Designing a nanobody against a phenylacetyl-CoA epoxidase subunit

A tryptophan near the amino terminus offers its broad, flat ring to anything that approaches this site. It belongs to our target, subunit B of 1,2-phenylacetyl-CoA epoxidase from Chloroflexota, and the binder is a nanobody. Every structure and outcome here is a prediction, with no experimental measurement behind it.

Target sequence: MGDTQWPVYEVFLQEKRGDPHVHVGAVHAPDPEMALLLAKEQFARRGRCISLWVVPAEAIYASRAEEAEELFASALEKEYREPRGFRVTERVRRWMERHGQSLPEAE

Starting nanobody: EVQLVESGGGLVQPGGSLTLSCAASGFTISNYYLAWYRQAPGKKRELVAYISPDGDTYYMKSVKGRFTISRDNAKNSVYLQMNSLRAEDTAVYYCAASSQERYKYYWGQGTLVTVSS

Predicted starting complex, target first:
Amino acid sequence: MGDTQWPVYEVFLQEKRGDPHVHVGAVHAPDPEMALLLAKEQFARRGRCISLWVVPAEAIYASRAEEAEELFASALEKEYREPRGFRVTERVRRWMERHGQSLPEAE
Amino acid sequence: EVQLVESGGGLVQPGGSLTLSCAASGFTISNYYLAWYRQAPGKKRELVAYISPDGDTYYMKSVKGRFTISRDNAKNSVYLQMNSLRAEDTAVYYCAASSQERYKYYWGQGTLVTVSS
Repeated sequence: MGDTQWPVYEVFLQEKRGDPHVHVGAVHAPDPEMALLLAKEQFARRGRCISLWVVPAEAIYASRAEEAEELFASALEKEYREPRGFRVTERVRRWMERHGQSLPEAE
Repeated sequence: EVQLVESGGGLVQPGGSLTLSCAASGFTISNYYLAWYRQAPGKKRELVAYISPDGDTYYMKSVKGRFTISRDNAKNSVYLQMNSLRAEDTAVYYCAASSQERYKYYWGQGTLVTVSS
């Protein structure tokens, strides 16, 4: 017997008109039609659901946690400039010390 | 060993009826979602009918009113009653079982249904 694991679909639910779809979990299904039925049964049994999305997990292209500091550097730079000037967070300092690196010079 | 074994397929004339059975072994179907799928030559496998642990059902449009899915937890089996059969119903029919909580997903081996004059 070959691998019989069913693909993963991530499930998003909208409670009310005007609300965003919010991630509520996942289901395993062989196709999107079954995924939607299972998602309804598992996440939408209450009367606070007007829409569901099911998205194949393999269609999601996601950033990796170990790349976050490099990929989101502008957000880290904003933190360095938190009120009253530039500073280096303790987390960044410890990371750099572990990797034998010095901080880039601020311009 | 877990198995789903379909039976009841065969050759039938248009307008005829068949009952498909799927017997489960190695697990208990009580909390499983159960479904029948079919695959015709050269076509993608498609969901035909579905039944939840609580007995809620779904049918694809082309079979609604003609096919009935049912479960018998005491016999550990799921059934598909097929009435008013048409040539386009010709396919290999597969039983499927799913437990999302246990991450268990099973397929049967299939039973051939041929609807031909």

Numbering runs sequentially along each chain and follows no antibody scheme. In the starting model, the nanobody's third binding loop, CDR3, gathers around target Trp6 and His28. Framework residues cover target Pro30 and Asp31, while CDR1 and CDR2 face a helix bearing Met34, Leu37, Leu38 and Glu41. Each variant is made from, and compared with, the best design so far, which we call the parent.

The tyrosine 103 to proline variant is predicted to lose much of its affinity for the target. In the parent, this CDR3 tyrosine rests against target His28; with proline, the complex cannot be modelled reliably. Proline removes the aromatic ring and restricts the backbone, and either effect could unsettle the loop. We keep the starting design.

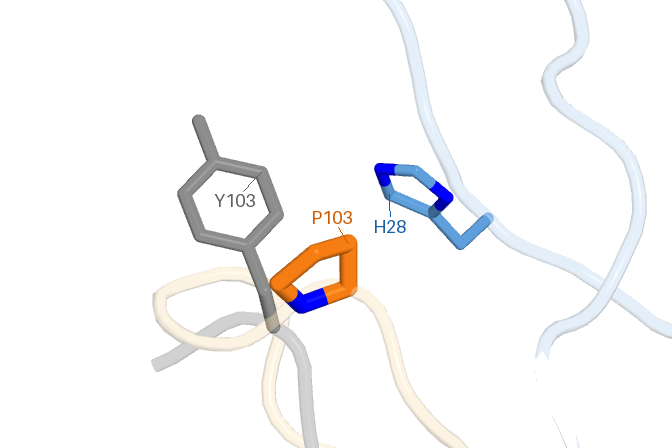
Tyrosine 103 to proline beside target His28, with the old side chain gray, the new one orange and the target blue. Here and below, any dashes link polar atoms that lie close in one sampled model; the text goes by what most predictions agree on, which may be fewer bonds.

Changing tyrosine 50 to leucine and serine 98 to threonine makes for a better predicted binder. In CDR2, Leu50 keeps the tyrosine's contact with target Leu37, though in this model not the one with Met34. In CDR3, Thr98 lies against target Trp6 as the serine did, with an extra methyl group. Meanwhile binder Tyr58 gains hydrogen bonds to target Lys40 and Glu41. A smaller residue at 50 may let Tyr58 settle onto the helix, but we cannot credit either mutation alone. Both pass into the new parent.

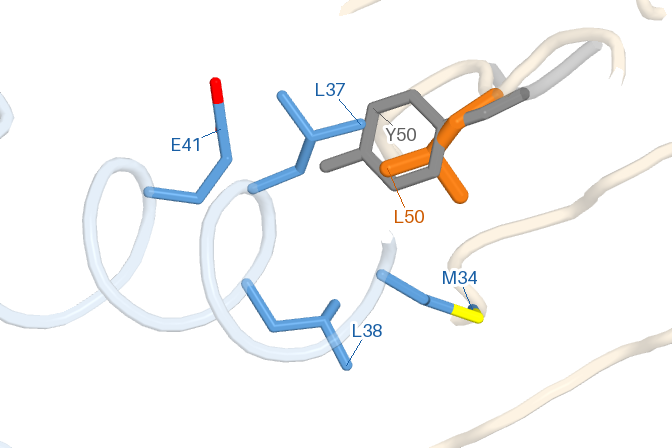
Tyrosine 50 to leucine, with target Met34, Leu37, Leu38 and Glu41.

Following mutation of lysine 104 to tyrosine, computed binding is sharply reduced. The CDR3 lysine forms a salt bridge with target Asp3, whereas the uncharged tyrosine only grazes Thr4. Next door, binder Tyr105 loses its hold on target His28. The charge pair probably helps position this stretch of loop, and the lysine stays.

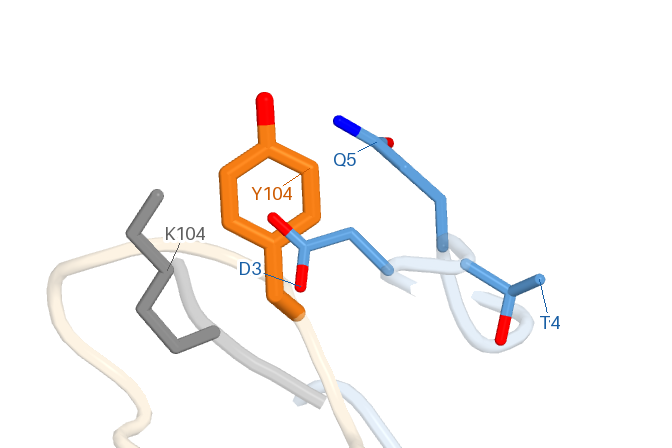
Lysine 104 to tyrosine, with target Asp3, Thr4 and Gln5.

Mutating glutamine 100 to serine is expected to lower binding greatly. From CDR3, the glutamine touches target Val27, His28 and Gln42 and hydrogen bonds to the His28 backbone. Serine manages only a hydrogen bond to Gln42, and binder Tyr105 also loses its bond to His28. Polarity alone seems insufficient without the reach of glutamine, which we retain.

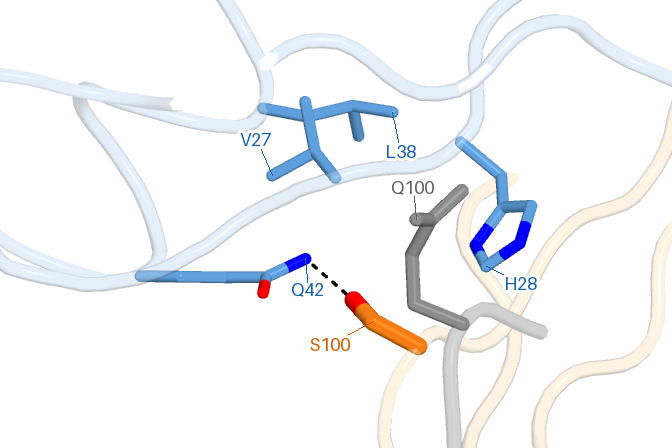
Glutamine 100 to serine, with target Val27, His28, Leu38 and Gln42.

The variant combining alanine 96 to isoleucine with tyrosine 105 to arginine is predicted to lose a great deal of affinity. Both new CDR3 residues still touch target Trp6, and the arginine also reaches His28. Gone, however, are the tyrosine's hydrogen bond to His28, its backbone hydrogen bond with Thr4, and its packing against Thr4 and Gln5. Added bulk at 96, a flexible charged chain at 105, or both could be responsible. Neither is kept.

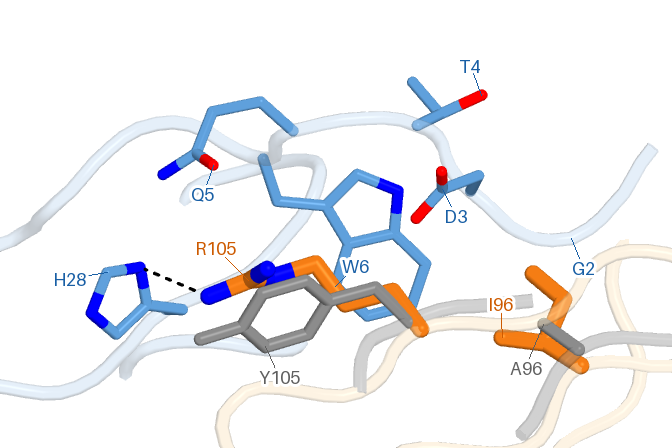
Alanine 96 to isoleucine and tyrosine 105 to arginine, with target Gly2 through Trp6 and His28.

Against the target, tyrosine 105 to histidine makes for a better binder in the prediction. Histidine preserves the backbone hydrogen bond with target Thr4 and still lies against Trp6 and His28, although it gives up the hydrogen bond to His28 and the packing with Thr4 and Gln5. Over in CDR1, binder Tyr33 gains a hydrogen bond to target Glu41. Notice that fewer local contacts can accompany a better result: perhaps the smaller ring lets the whole nanobody sit more comfortably. This variant becomes the parent.

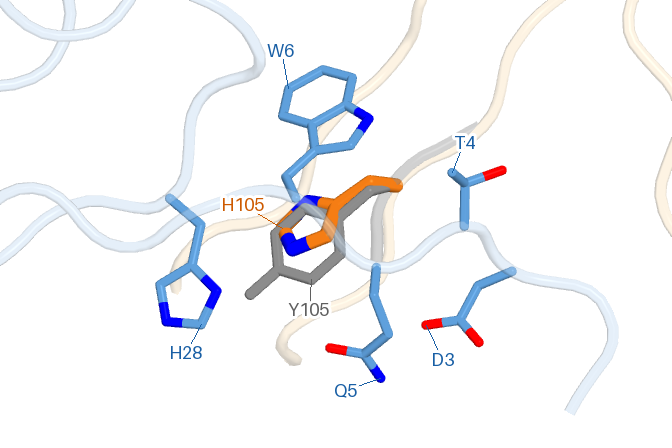
Tyrosine 105 to histidine, with target Thr4, Gln5, Trp6 and His28.

After alanine 96 is changed to tryptophan, modelled binding is far weaker. Alanine touches only target Trp6, and the large new ring adds Pro30 and Met34. Its neighbours in the binder pay for this: Tyr37 leaves Pro30, Thr98 leaves Trp6, and Tyr33 loses its bond to Glu41. The tryptophan appears to act as a wedge, so alanine remains.

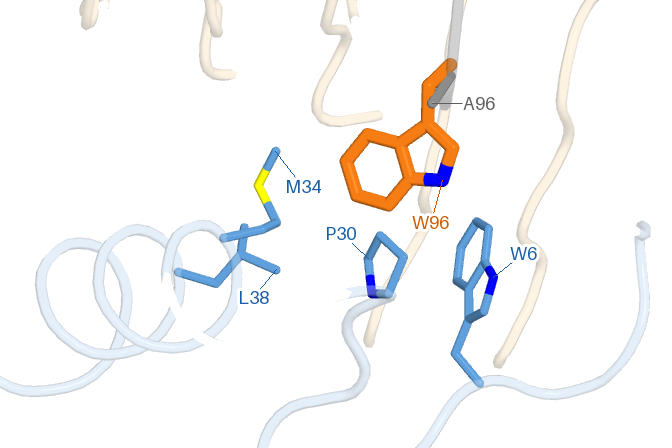
Alanine 96 to tryptophan, with target Trp6, Pro30, Met34 and Leu38.

Introducing the histidine 105 to arginine mutation is predicted to lower binding severely. No dependable arrangement of the complex emerges, so we have no new contacts to read. A compact ring plausibly fits against target Trp6 and His28 better than a long, charged chain. Arginine is costly here even with position 96 untouched, and the parent stands.

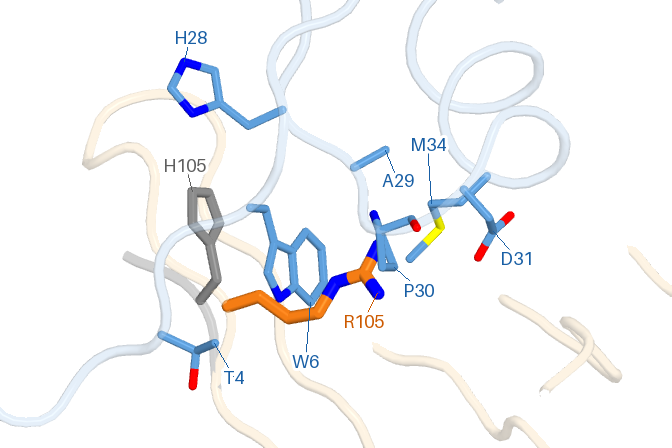
Histidine 105 to arginine, laid onto the parent's pose, with target Thr4, Trp6, His28 and Pro30.

The variant with alanine 96 to isoleucine and histidine 105 to tyrosine is expected to have far less affinity. Ile96 still meets target Trp6. The restored tyrosine touches Gln5, Trp6 and His28 but lacks the backbone bond with Thr4, and binder Tyr106 slips off target Gly2 and Asp3. Since tyrosine makes that bond when 96 is alanine, isoleucine may be displacing the loop. The variant also undoes an earlier gain, so both mutations may contribute, and both are dropped.

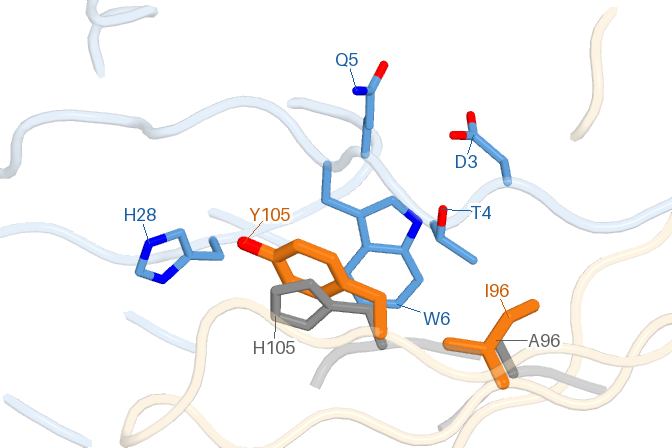
Alanine 96 to isoleucine and histidine 105 to tyrosine, with target Thr4, Gln5, Trp6 and His28.

Changing tyrosine 106 to asparagine makes for a much worse predicted binder. This CDR3 tyrosine covers target Gly2 and Asp3, while the small amide scarcely reaches Thr4. Binder Trp107 also loses contact with Thr4, and the bond from binder Tyr33 to target Glu41 disappears. A broad ring probably gives the target's amino-terminal segment a surface to lie on. Tyr106 is retained.

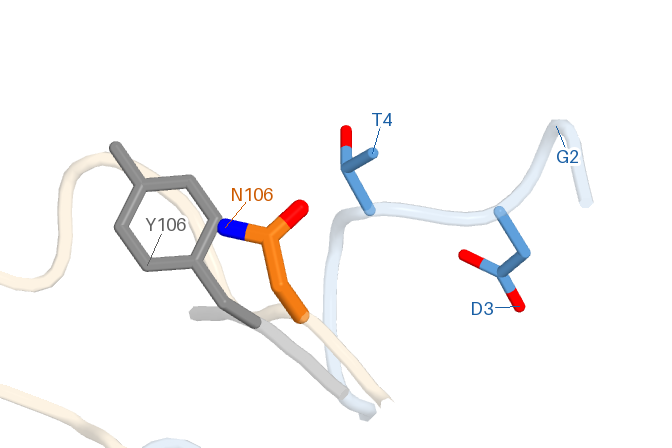
Tyrosine 106 to asparagine, with target Gly2, Asp3 and Thr4.

Following mutation of aspartate 56 to glutamate, predicted binding is essentially unaltered. The CDR2 aspartate sits near target Glu41, placing two negative charges close together. Glutamate keeps that charge and makes only glancing contact with Glu41, which may be why little changes, even though binder His105 picks up packing against target Thr4. With no clear gain, we continue with aspartate.

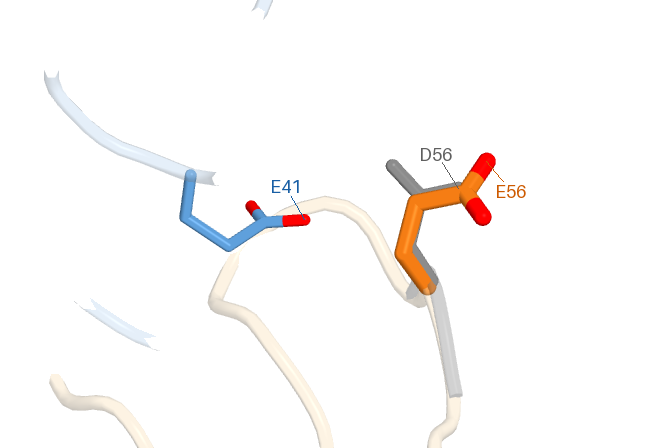
Aspartate 56 to glutamate, with target Glu41.

Introducing aspartate 54 to glycine together with tyrosine 58 to leucine lowers computed binding. Both sit in CDR2. Glycine forfeits the salt bridge to target Arg45, and leucine keeps the contact with Leu37 but has no hydroxyl to bond with Lys40 and Glu41. A new contact between binder Ala35 and target Met34 apparently fails to compensate. We cannot divide the cost between the two mutations, and neither goes forward.

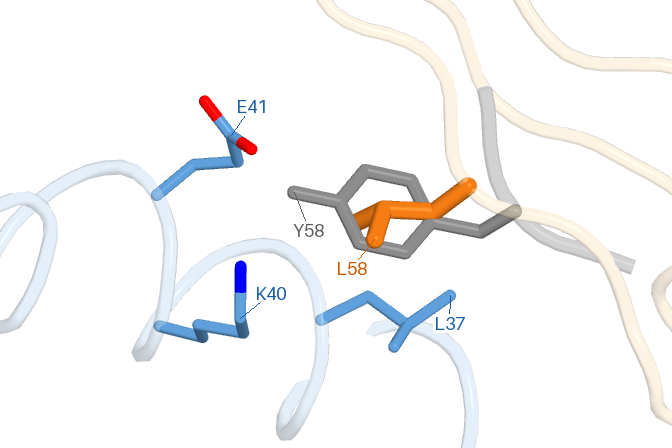
Tyrosine 58 to leucine, with target Leu37, Lys40 and Glu41.

The threonine 98 to tyrosine variant is predicted to suffer a large loss of affinity. Threonine touches only target Trp6; tyrosine adds His28 and Leu38 and hydrogen bonds to the His28 backbone. But binder Gln100 loses its own packing and bond there, turning to the backbone of target Ala26, and binder Tyr33 loses its bond to Glu41. The new ring seems to take the place of a well-positioned neighbour. Threonine stays.

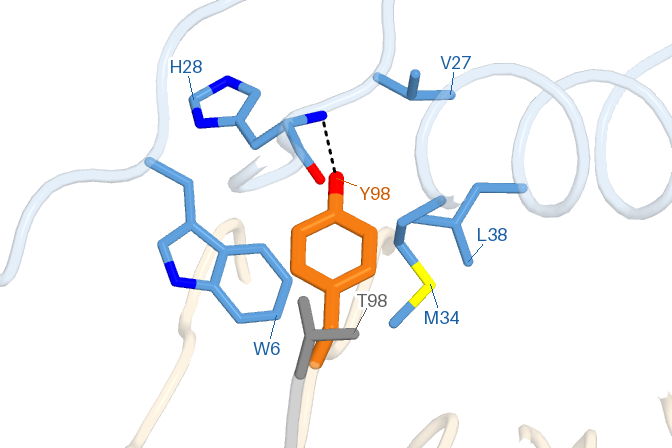
Threonine 98 to tyrosine, with target Trp6, Val27, His28, Met34 and Leu38.

Pairing threonine 98 to arginine with tyrosine 106 to phenylalanine makes for a far poorer binder, as computed. The parent's residues touch target Trp6 and the Gly2 and Asp3 pair, respectively, but the variant's placement is too uncertain to interpret. Adding a long, charged chain is chemically more drastic than removing a hydroxyl, so arginine is the likelier cause, though this variant cannot establish that. Both are discarded.

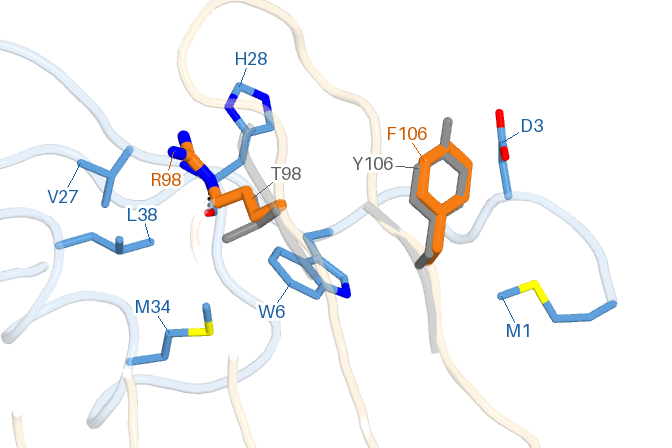
Threonine 98 to arginine and tyrosine 106 to phenylalanine, with target Asp3, Trp6, His28 and Leu38.

With threonine 98 changed to phenylalanine, predicted binding is greatly reduced. Again there is no trustworthy model of the complex, so contacts cannot explain the result. Taken with the tyrosine variant, it suggests that the space threonine occupies beside target Trp6 does not readily accept an aromatic ring. The parent is unchanged.

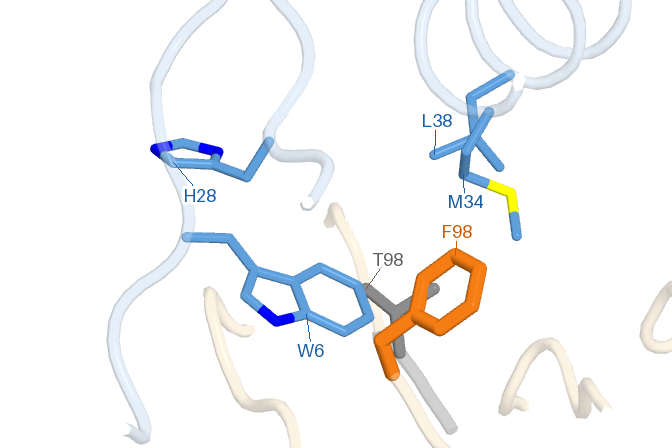
Threonine 98 to phenylalanine, with target Trp6, His28, Met34 and Leu38.

Introducing threonine 98 to leucine and tyrosine 106 to lysine is expected to lower binding steeply. Leucine extends beyond target Trp6 to Met34 and Leu38, while lysine merely brushes Gly2 and Asp3, forming no salt bridge despite its charge. Binder Tyr33, Tyr37 and Tyr58 each lose an interaction, with target Glu41, Asp31 and Lys40 respectively. Crowding at 98 and loss of the ring at 106 would both fit earlier variants. We take neither mutation.

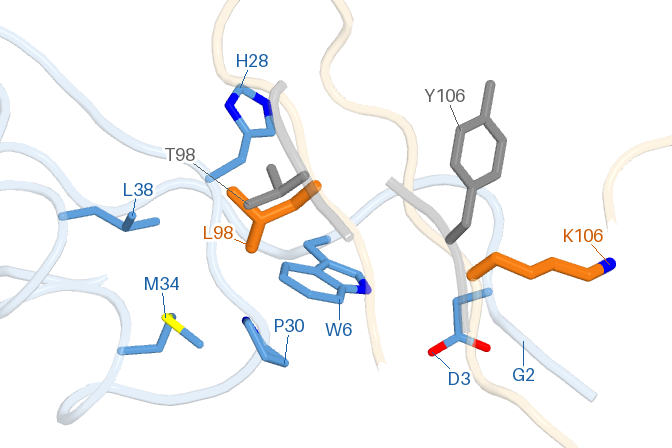
Threonine 98 to leucine and tyrosine 106 to lysine, with target Gly2, Asp3, Trp6, Met34 and Leu38.

The variant carrying leucine 50 to isoleucine and histidine 105 to arginine is predicted to lose much of the parent's affinity. In this parent, Leu50 lies against target Met34 and Leu37, and His105 against Trp6 and His28; the variant cannot be placed with any certainty. Arginine alone already produces a large loss, so we learn little about isoleucine at 50. Both are set aside.

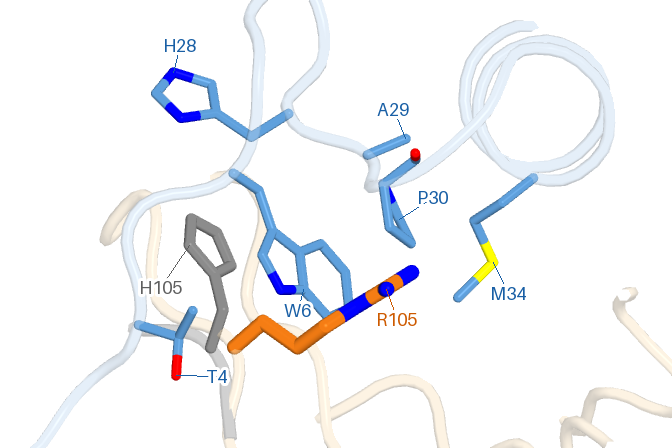
Histidine 105 to arginine, laid onto the parent's pose, with target Thr4, Trp6, His28 and Met34.

The best design overall carries tyrosine 50 to leucine, serine 98 to threonine and tyrosine 105 to histidine. Its interface is modelled with confidence, and it is predicted to bind far better than the starting nanobody.

Final sequence: EVQLVESGGGLVQPGGSLTLSCAASGFTISNYYLAWYRQAPGKKRELVALISPDGDTYYMKSVKGRFTISRDNAKNSVYLQMNSLRAEDTAVYYCAATSQERYKHYWGQGTLVTVSS

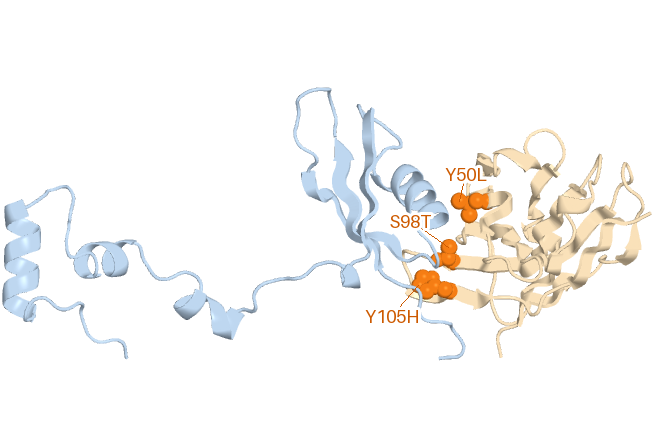
The whole final complex, with the target pale blue, the binder pale orange and the side chains that differ from the start as orange spheres.

Around target Trp6 and His28, the predictions favor a closely fitted CDR3: small residues at binder positions 96 and 98, a compact histidine ring at 105, glutamine at 100 to reach the target's backbone, and tyrosine over proline at 103. Along the target's amino terminus, they favor lysine at 104 near Asp3, a backbone hydrogen bond from 105 to Thr4, and a broad ring at 106.

On the helical side, the favored binder sets Leu50 against the hydrophobic Met34 and Leu37, offers the hydroxyls of Tyr33 and Tyr58 to the charged patch at Lys40 and Glu41, and pairs Asp54 with target Arg45. The evidence for positions 50, 54 and 58 comes only from paired mutations, and that for 33 from modelled contacts alone, while 56 accepts either acidic residue. The predictions argue against bulk at 96 or 98, arginine at 105, and new contacts that come at the expense of those a neighbouring residue already makes.